A phenylalanine on a beta strand lay near the middle of the site, with greasy side chains beside it and acidic and basic ones farther out. It belonged to the target, a two-component system response regulator from Segetibacter, or possibly one domain of that protein.

Target sequence: MLYNYKQIVIADDDEDDIAMFKEAVAEVCPAVDVLVAENGVELLSLIDEIPKPNAILLDLNMPLKSGKDCLVEIRAKEEFDIVPIGMLSTSDTKSEIDYCLKKGANHYFVKPHSFEGMKSIVTAICNGVLTQRI

Starting binder, a 69-residue minibinder: SYKEAVEAIEKELEKNSSPDFLLNAERALIAAYGLDPGLRARVKEALKKVKAKSKSRVINVIIDFLLEQ

The predicted pose of the binder on its target:
């Protein structure tokens, strides 16, 4: 394993997306634990209560607090500067992608329509695509 | 090794322009950029070639962002 990943947090309110991600992790990176937050408020509470995860995967559209707001708040926490954040979204607009990258996201993934597409994303994460620090 | 991965991508880019290949190549090149500083200039040149072939907005925007750093 190229990285000593133990734990990834995913923040997404869609149960089907969460299930697909967990299943992809189990197949591609079975040693990694997946922790789930179903909205932005739950995410911010969770990351304050656990050891720093190896990565956070963040959906843009969540109830209570959006993924963009969570990105800004997490990056305002100095202790999380080193924690990679990948955005996961159905949107591929230039303005959305640019905003997230400028606000400190390490990468931006367009939500796939297939399990194979999700496995490709997990493979990229486990092979270090999120280690780019700008 | 990341050098071998970059070399394989460079070779394959000469003959492969499929969207799936370009997406996976972009991701592997970005990983190499972050993990092997000695490869950064080489990776940037390879990413320019990926962008030249890509019709994907997400690929192109990410590559532009990295190249502007």
């Amino acid at each position: 394993m190229l990285y000593n990943y133990k734990q990834i947090v995913i923040a997404d309110d869609d149960e089907d997306d969460i299930a697909m991600f967990k299943e992809a992790v189990a197949e591609v990176c079975p040693a990694v634990d997946v922790l789930v937050a179903e909205n932005g408020v739950e995410l911010l509470s969770l990351i304050d209560e656990i050891p720093k995860p190896n990565a956070i995967l963040l959906d843009l559209n969540m109830p209570l607090k959006s993924g963009k707001d969570c990105l800004v708040e997490i990056r305002a926490k100095e202790e999380f500067d080193i924690v990679p954040i990948g955005m996961l979204s159905t949107s591929d607009t230039k303005s959305e992608i640019d905003y997230c990258l400028k606000k400190g996201a390490n990468h931006y993934f367009v939500k796939p329509h297939s399990f194979e597409g999700m496995k490709s994303i997990v493979t990229a994460i486990c092979n270090g695509v999120l280690t780019q620090r700008i | 090794s990341y050098k071998e991965a970059v070399e394989a991508i460079e070779k394959e880019l000469e003959k492969n322009s499929s969207p799936d290949f370009l997406l996976n190549a972009e991701r592997a090149l970005i990983a190499a950029y972050g993990l092997d500083p000695g490869l950064r200039a080489r990776v940037k040149e390879a990413l320019k070639k990926v962008k030249a072939k890509s019709k994907s907005r997400v690929i192109n925007v990410i590559i532009d962002f990295l190249l502007e750093q």

Nothing here was measured in an experiment; all structures and effects on binding were computational predictions.

The binder engaged the target mainly through two helices. Helix 2 lay against that phenylalanine, F109, and the target's stretch from S120 to Q132, while helix 4 covered target residues D92 to K102 and the strand from H107 to V110. Each trial edited the running best and was compared with it.

Trial 1, Y2V, was predicted to impair binding severely. In binder helix 1, the tyrosine had rested against the target's L2. With valine, the complex could not be modelled reliably, so there were no new contacts to interpret. The large ring may have supported the interface or the binder's own fold.

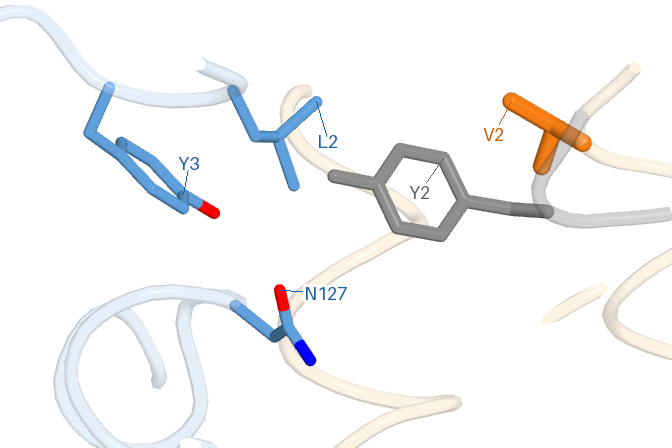
Y2V laid onto the earlier pose near target L2, Y3 and N127, with the old side chain gray, the new one orange and target residues blue. These views use one predicted model apiece and draw its polar contacts as dashes; the text follows the consensus of the predictions, so the two can differ.

Trial 2 combined R27F and F65Y and scored above the starting design. In helix 2, the arginine had touched target F109, A124 and V129 and hydrogen-bonded to S120. Phenylalanine gave up that bond but kept the other contacts and added H107 and I121, plausibly a better match for a largely nonpolar patch. In helix 4, Y65 stayed against target L101 and I134, left K102, and formed a hydrogen bond to D98, which phenylalanine could not offer. The credit could not be divided, and both edits were carried forward.

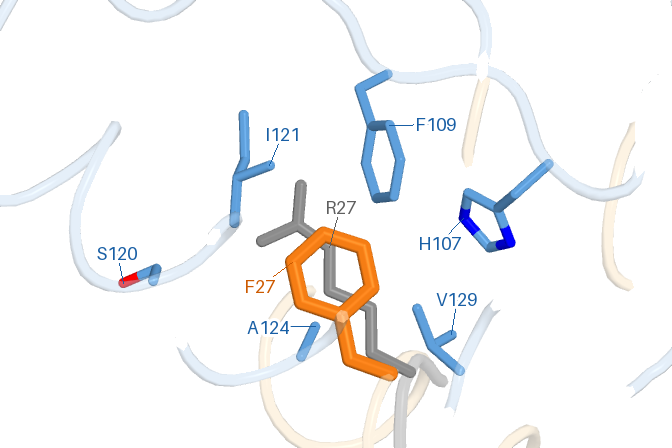
R27F among target H107, F109, S120, I121, A124 and V129.

In trial 3, F27L with Q69E was far inferior by the score. Leucine retained most of the ring's partners but lost target V129. At the binder's C-terminus, Q69 had hydrogen-bonded to target Q132 and the backbone of R133 and I134, whereas glutamate made no lasting contact. Either the missing ring or the loss of a hydrogen-bond-donating amide could have been responsible.

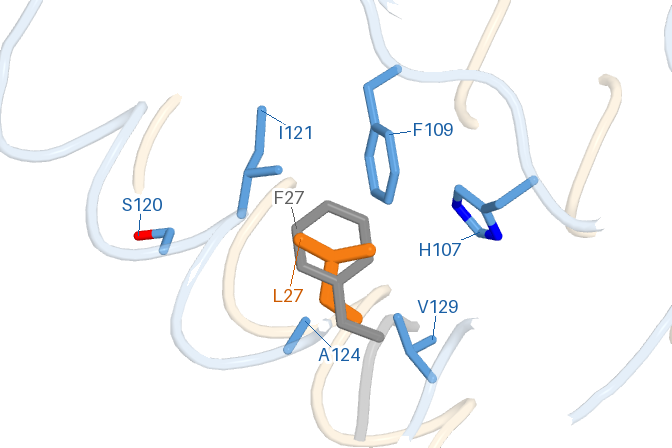
F27L beside target H107, F109, I121 and V129.

Trial 4 made the edit R57K, which scored below the running best. From helix 4, the arginine had formed a salt bridge with target D92, hydrogen-bonded to its backbone and lain against T93 and K94. Lysine only grazed D92 and I97. Positive charge alone was apparently insufficient, perhaps because arginine's broad guanidinium group can engage several acceptors at once.

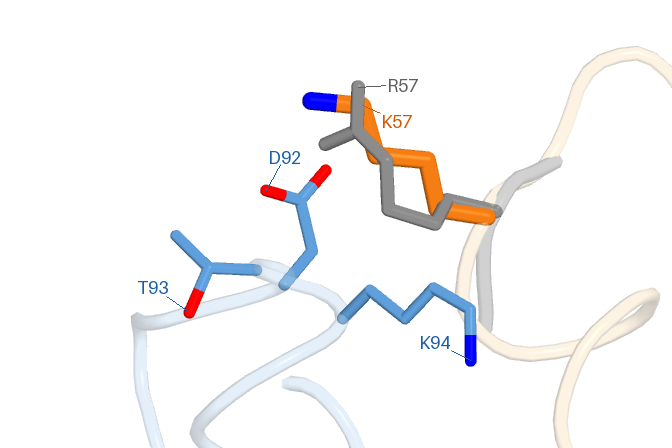
R57K near target D92, T93 and K94.

Trial 5 paired N24H with I62W, and the result fell far below the running best. N24 in helix 2 had hydrogen-bonded to target S120, and I62 in helix 4 had sat against the strand residues H107 and Y108. The variant gave no trustworthy binding arrangement. Crowding by tryptophan was one possible cause, but the histidine could not be excluded.

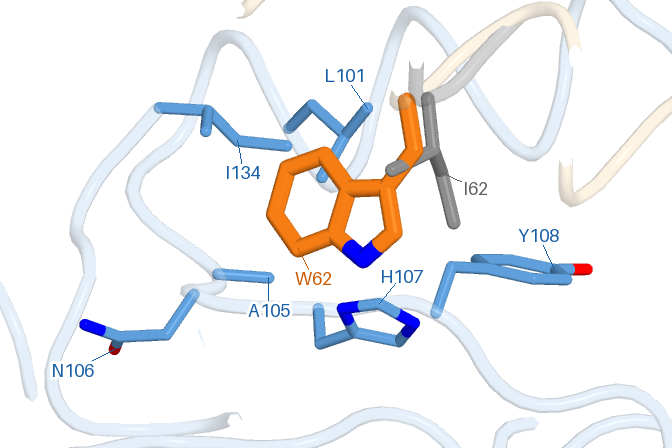
I62W laid onto the earlier pose near target L101, H107, Y108 and I134.

V58T, in trial 6, was predicted to impair binding. The helix 4 valine had nestled against target I97, Y108 and V110; threonine kept I97 and V110 but lost Y108. Since the two side chains are nearly the same shape, the likely cost was placing a hydroxyl in nonpolar surroundings without a new hydrogen bond to the target.

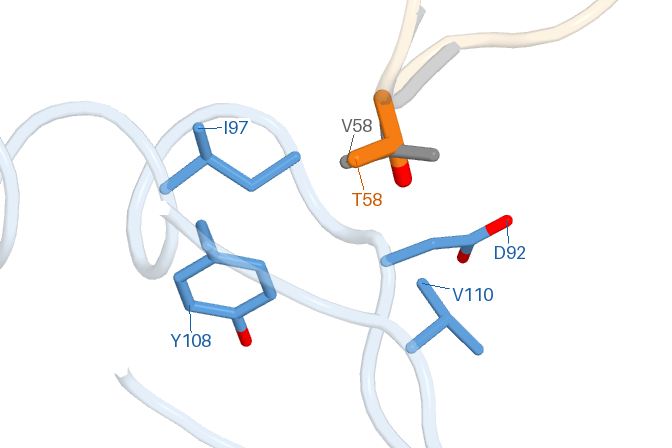
V58T among target D92, I97, Y108 and V110.

Trial 7 introduced R57F and was greatly inferior by the score. No dependable complex emerged. A phenyl ring could supply neither the salt bridge nor the backbone hydrogen bond to target D92, so this result, together with the lysine variant, suggested a specific need for arginine.

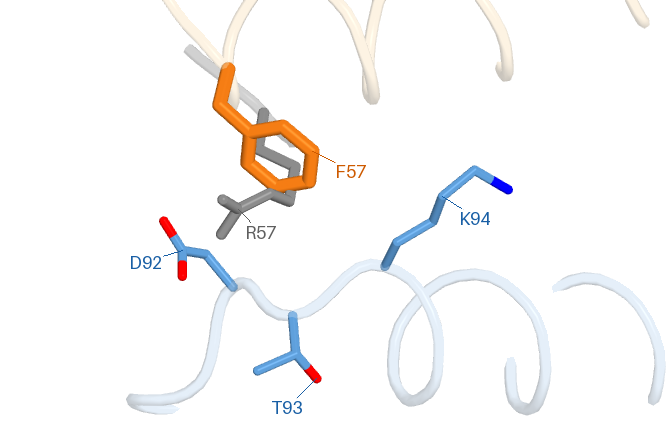
R57F laid onto the earlier pose near target D92, T93 and K94.

For trial 8, Y65I, the prediction was a large impairment of binding. Tyrosine had spanned target D98, L101 and I134 and hydrogen-bonded to D98, but isoleucine reached only I134. Binder R57 also lost its backbone hydrogen bond, and binder I62 its contact with target Y108. A short, branched side chain seemed unable to bridge this part of the surface.

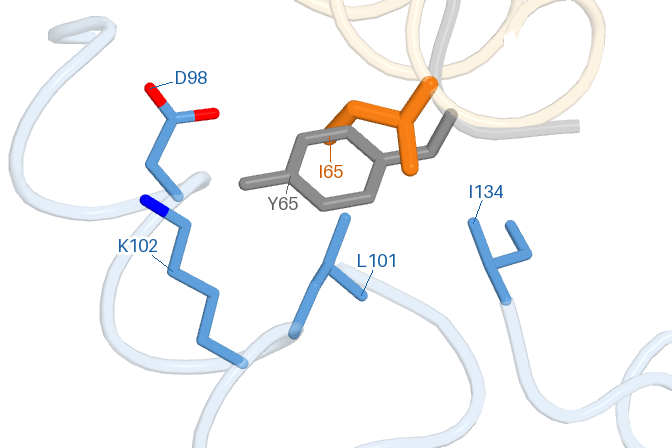
Y65I beside target D98, L101, K102 and I134.

Trial 9, E26D with I62L, scored far below the running best. In helix 2, E26 had only brushed target H107, and the shorter aspartate found no stable partner. Leucine at position 62 kept H107 but exchanged target Y108 for L101 and I134. That shift away from the strand may have mattered, although the contacts did not clearly explain so large a drop, and neither edit was tested alone.

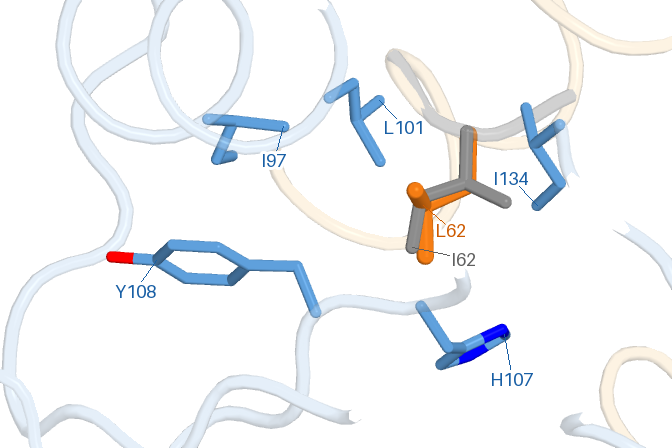
I62L among target L101, H107, Y108 and I134.

Trial 10 joined L35W to Q69P and was predicted to impair binding markedly. In helix 2, L35 had touched target T131; tryptophan added a hydrogen bond to it and a contact with target Y3. Proline, however, abolished the hydrogen bonds from binder position 69 to the target's tail. Both trials that removed Q69 fared badly, but each included a second edit, so its role remained uncertain.

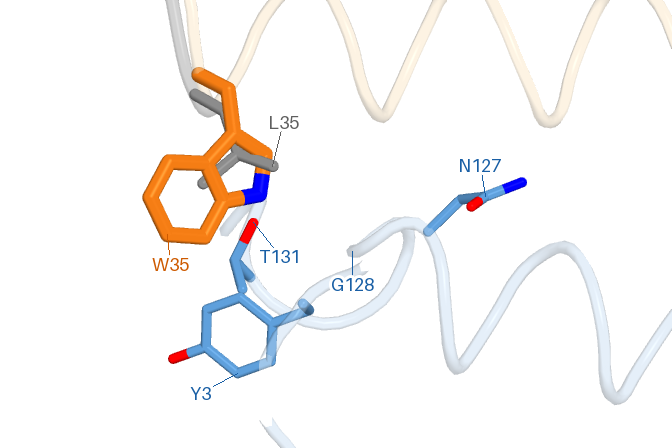
L35W near target Y3, N127, G128 and T131.

Trial 11, V61A, was superior by the score. The helix 4 valine had contacted target I97, while the smaller alanine touched both I97 and K94, perhaps because the helix could settle closer. The gain came even though binder N24 lost its hydrogen bond to target S120 and binder R57 lost its bond to the D92 backbone. The edit joined the running best.

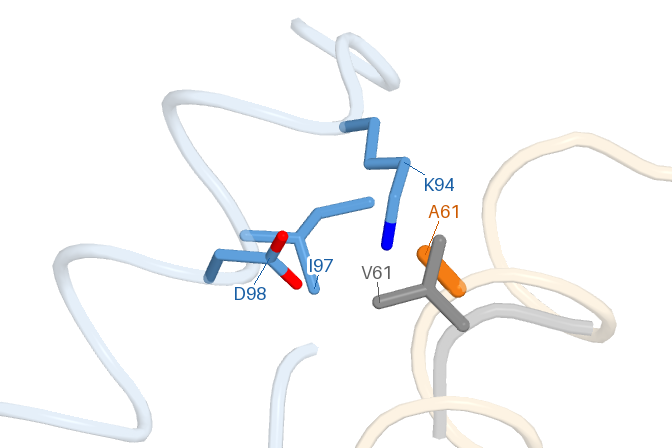
V61A facing target K94, I97 and D98.

In trial 12, F27W and L66A together scored far below the running best. Tryptophan kept all of phenylalanine's partners and added target S120, while alanine in helix 4 nearly lost the contact that L66 had made with target I134. The indole may have been too bulky, or the leucine important. Either way, touching more residues did not guarantee a better prediction.

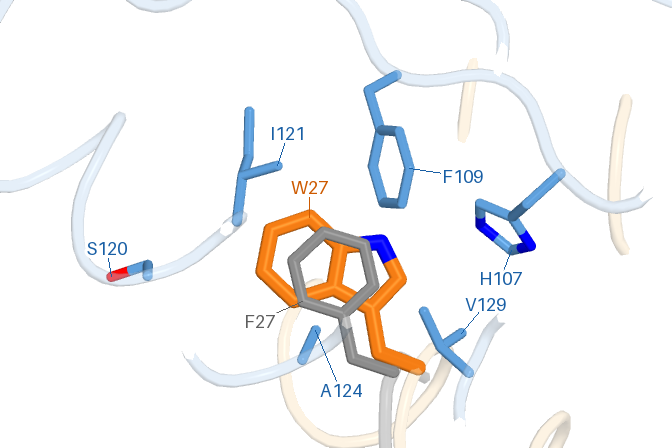
F27W among target H107, F109, S120, I121, A124 and V129.

A31E, the edit of trial 13, was predicted to impair binding greatly. The helix 2 alanine had lain against target G128, and with glutamate no credible complex was obtained. Glycine lets a neighbouring helix come very close to the backbone, which probably left little room for a long, charged side chain.

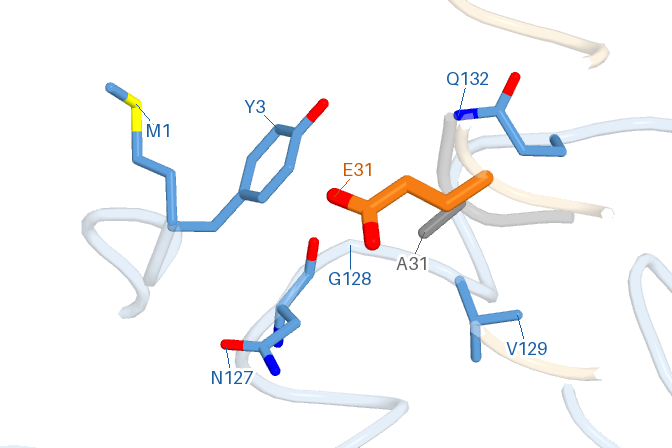
A31E near target Y3, N127, G128 and V129.

Trial 14, L35N, was predicted to improve binding. In the running best, leucine had made only packing contacts with target Y3 and T131. Asparagine preserved these and hydrogen-bonded to both residues and to the backbone of G128, suggesting that this edge suited a compact polar group. Elsewhere, binder Y2 gained a hydrogen bond to the target's N127 backbone, binder N24 regained its bond to S120, and binder F27 traded V129 for S120. The edit was kept.

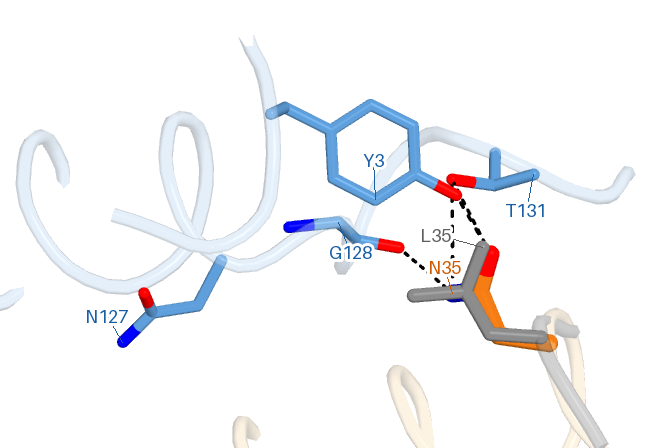
L35N beside target Y3, N127, G128 and T131.

Trial 15 combined A31R and Y65H and proved far inferior by the score. Arginine kept alanine's contacts with target G128 and V129 and bonded to the N127 backbone, but the bonds just gained by binder Y2 and N24 disappeared. Y65, by then hydrogen-bonded to the target's K102 backbone, gave way to a histidine that lost D98 and bonded to the I134 backbone instead. Crowding at 31 and shorter reach at 65 were both plausible causes.

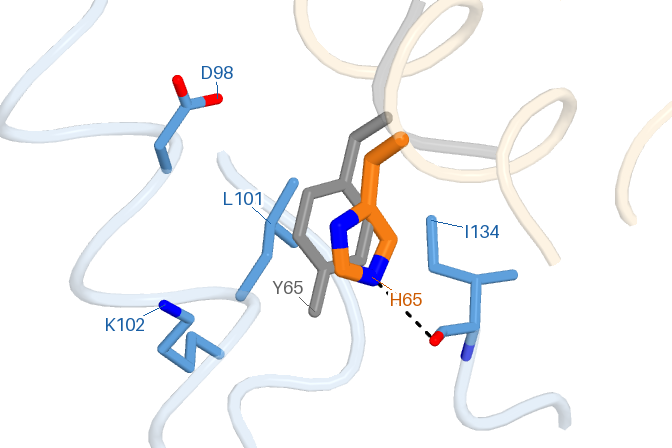
Y65H near target D98, L101, K102 and I134.

Trial 16, F27Y, scored about level with the running best. Tyrosine kept target F109, S120, I121 and A124, lost H107, and formed no hydrogen bond to the target. Its hydroxyl seemed tolerated without being useful, and phenylalanine stayed.

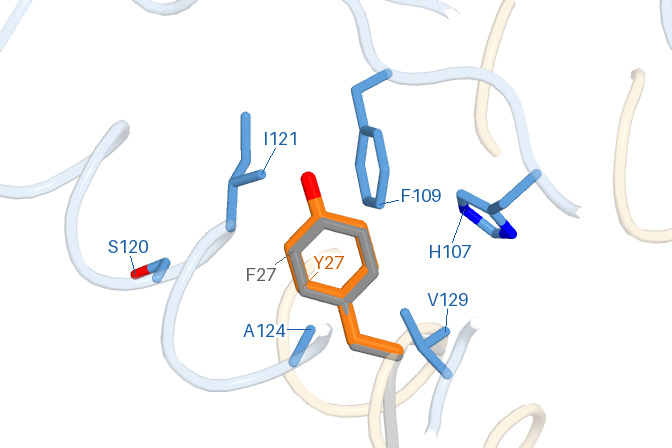
F27Y among target H107, F109, S120, I121 and A124.

With F27I, trial 17 scored far below the running best. Isoleucine kept target H107, F109 and A124 and picked up V129, but lost S120 and I121. Binder Y2 and N24 lost their hydrogen bonds, though binder D20 gained one to target S120. Greasiness alone apparently could not replace a flat six-membered ring.

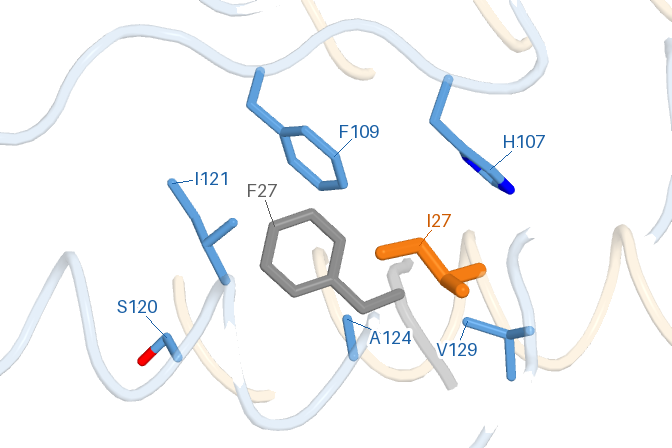
F27I beside target H107, F109, S120, I121, A124 and V129.

The overall best was the design from trial 14, carrying R27F, L35N, V61A and F65Y. It scored far above the start, and its interface was predicted with confidence.

Final binder: SYKEAVEAIEKELEKNSSPDFLLNAEFALIAAYGNDPGLRARVKEALKKVKAKSKSRVINAIIDYLLEQ

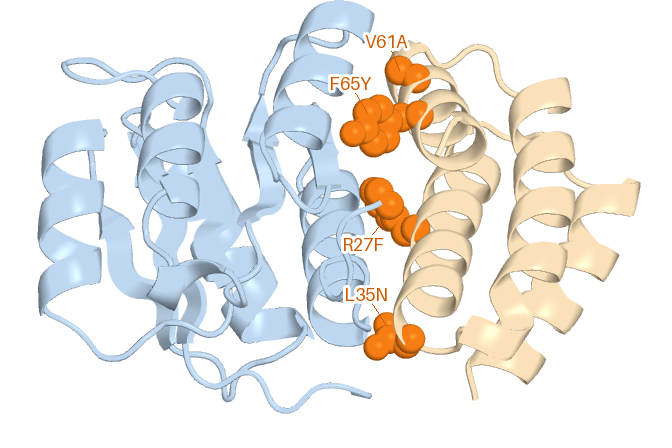
The final complex, with the target pale blue, the binder pale orange and the side chains that differ from the start as orange spheres.

For this target, the predictions favored phenylalanine or tyrosine at binder position 27, over target F109, I121 and A124, and tyrosine at 65, across D98, L101 and I134. They favored arginine at 57 for target D92, nonpolar valine at 58 against I97 and V110, and asparagine at 35 to bond with Y3, T131 and the G128 backbone. Alanine suited the close approaches at 31 and 61, and tyrosine was worth retaining at 2. Keeping binder N24, E26, I62, L66 and Q69 looked prudent, although each was changed only alongside another edit. The predictions argued against replacing the rings at 2, 27 and 65 with branched aliphatic side chains, placing long charged residues at 31, adding a hydroxyl at 58, or exchanging the arginine at 57, even for lysine.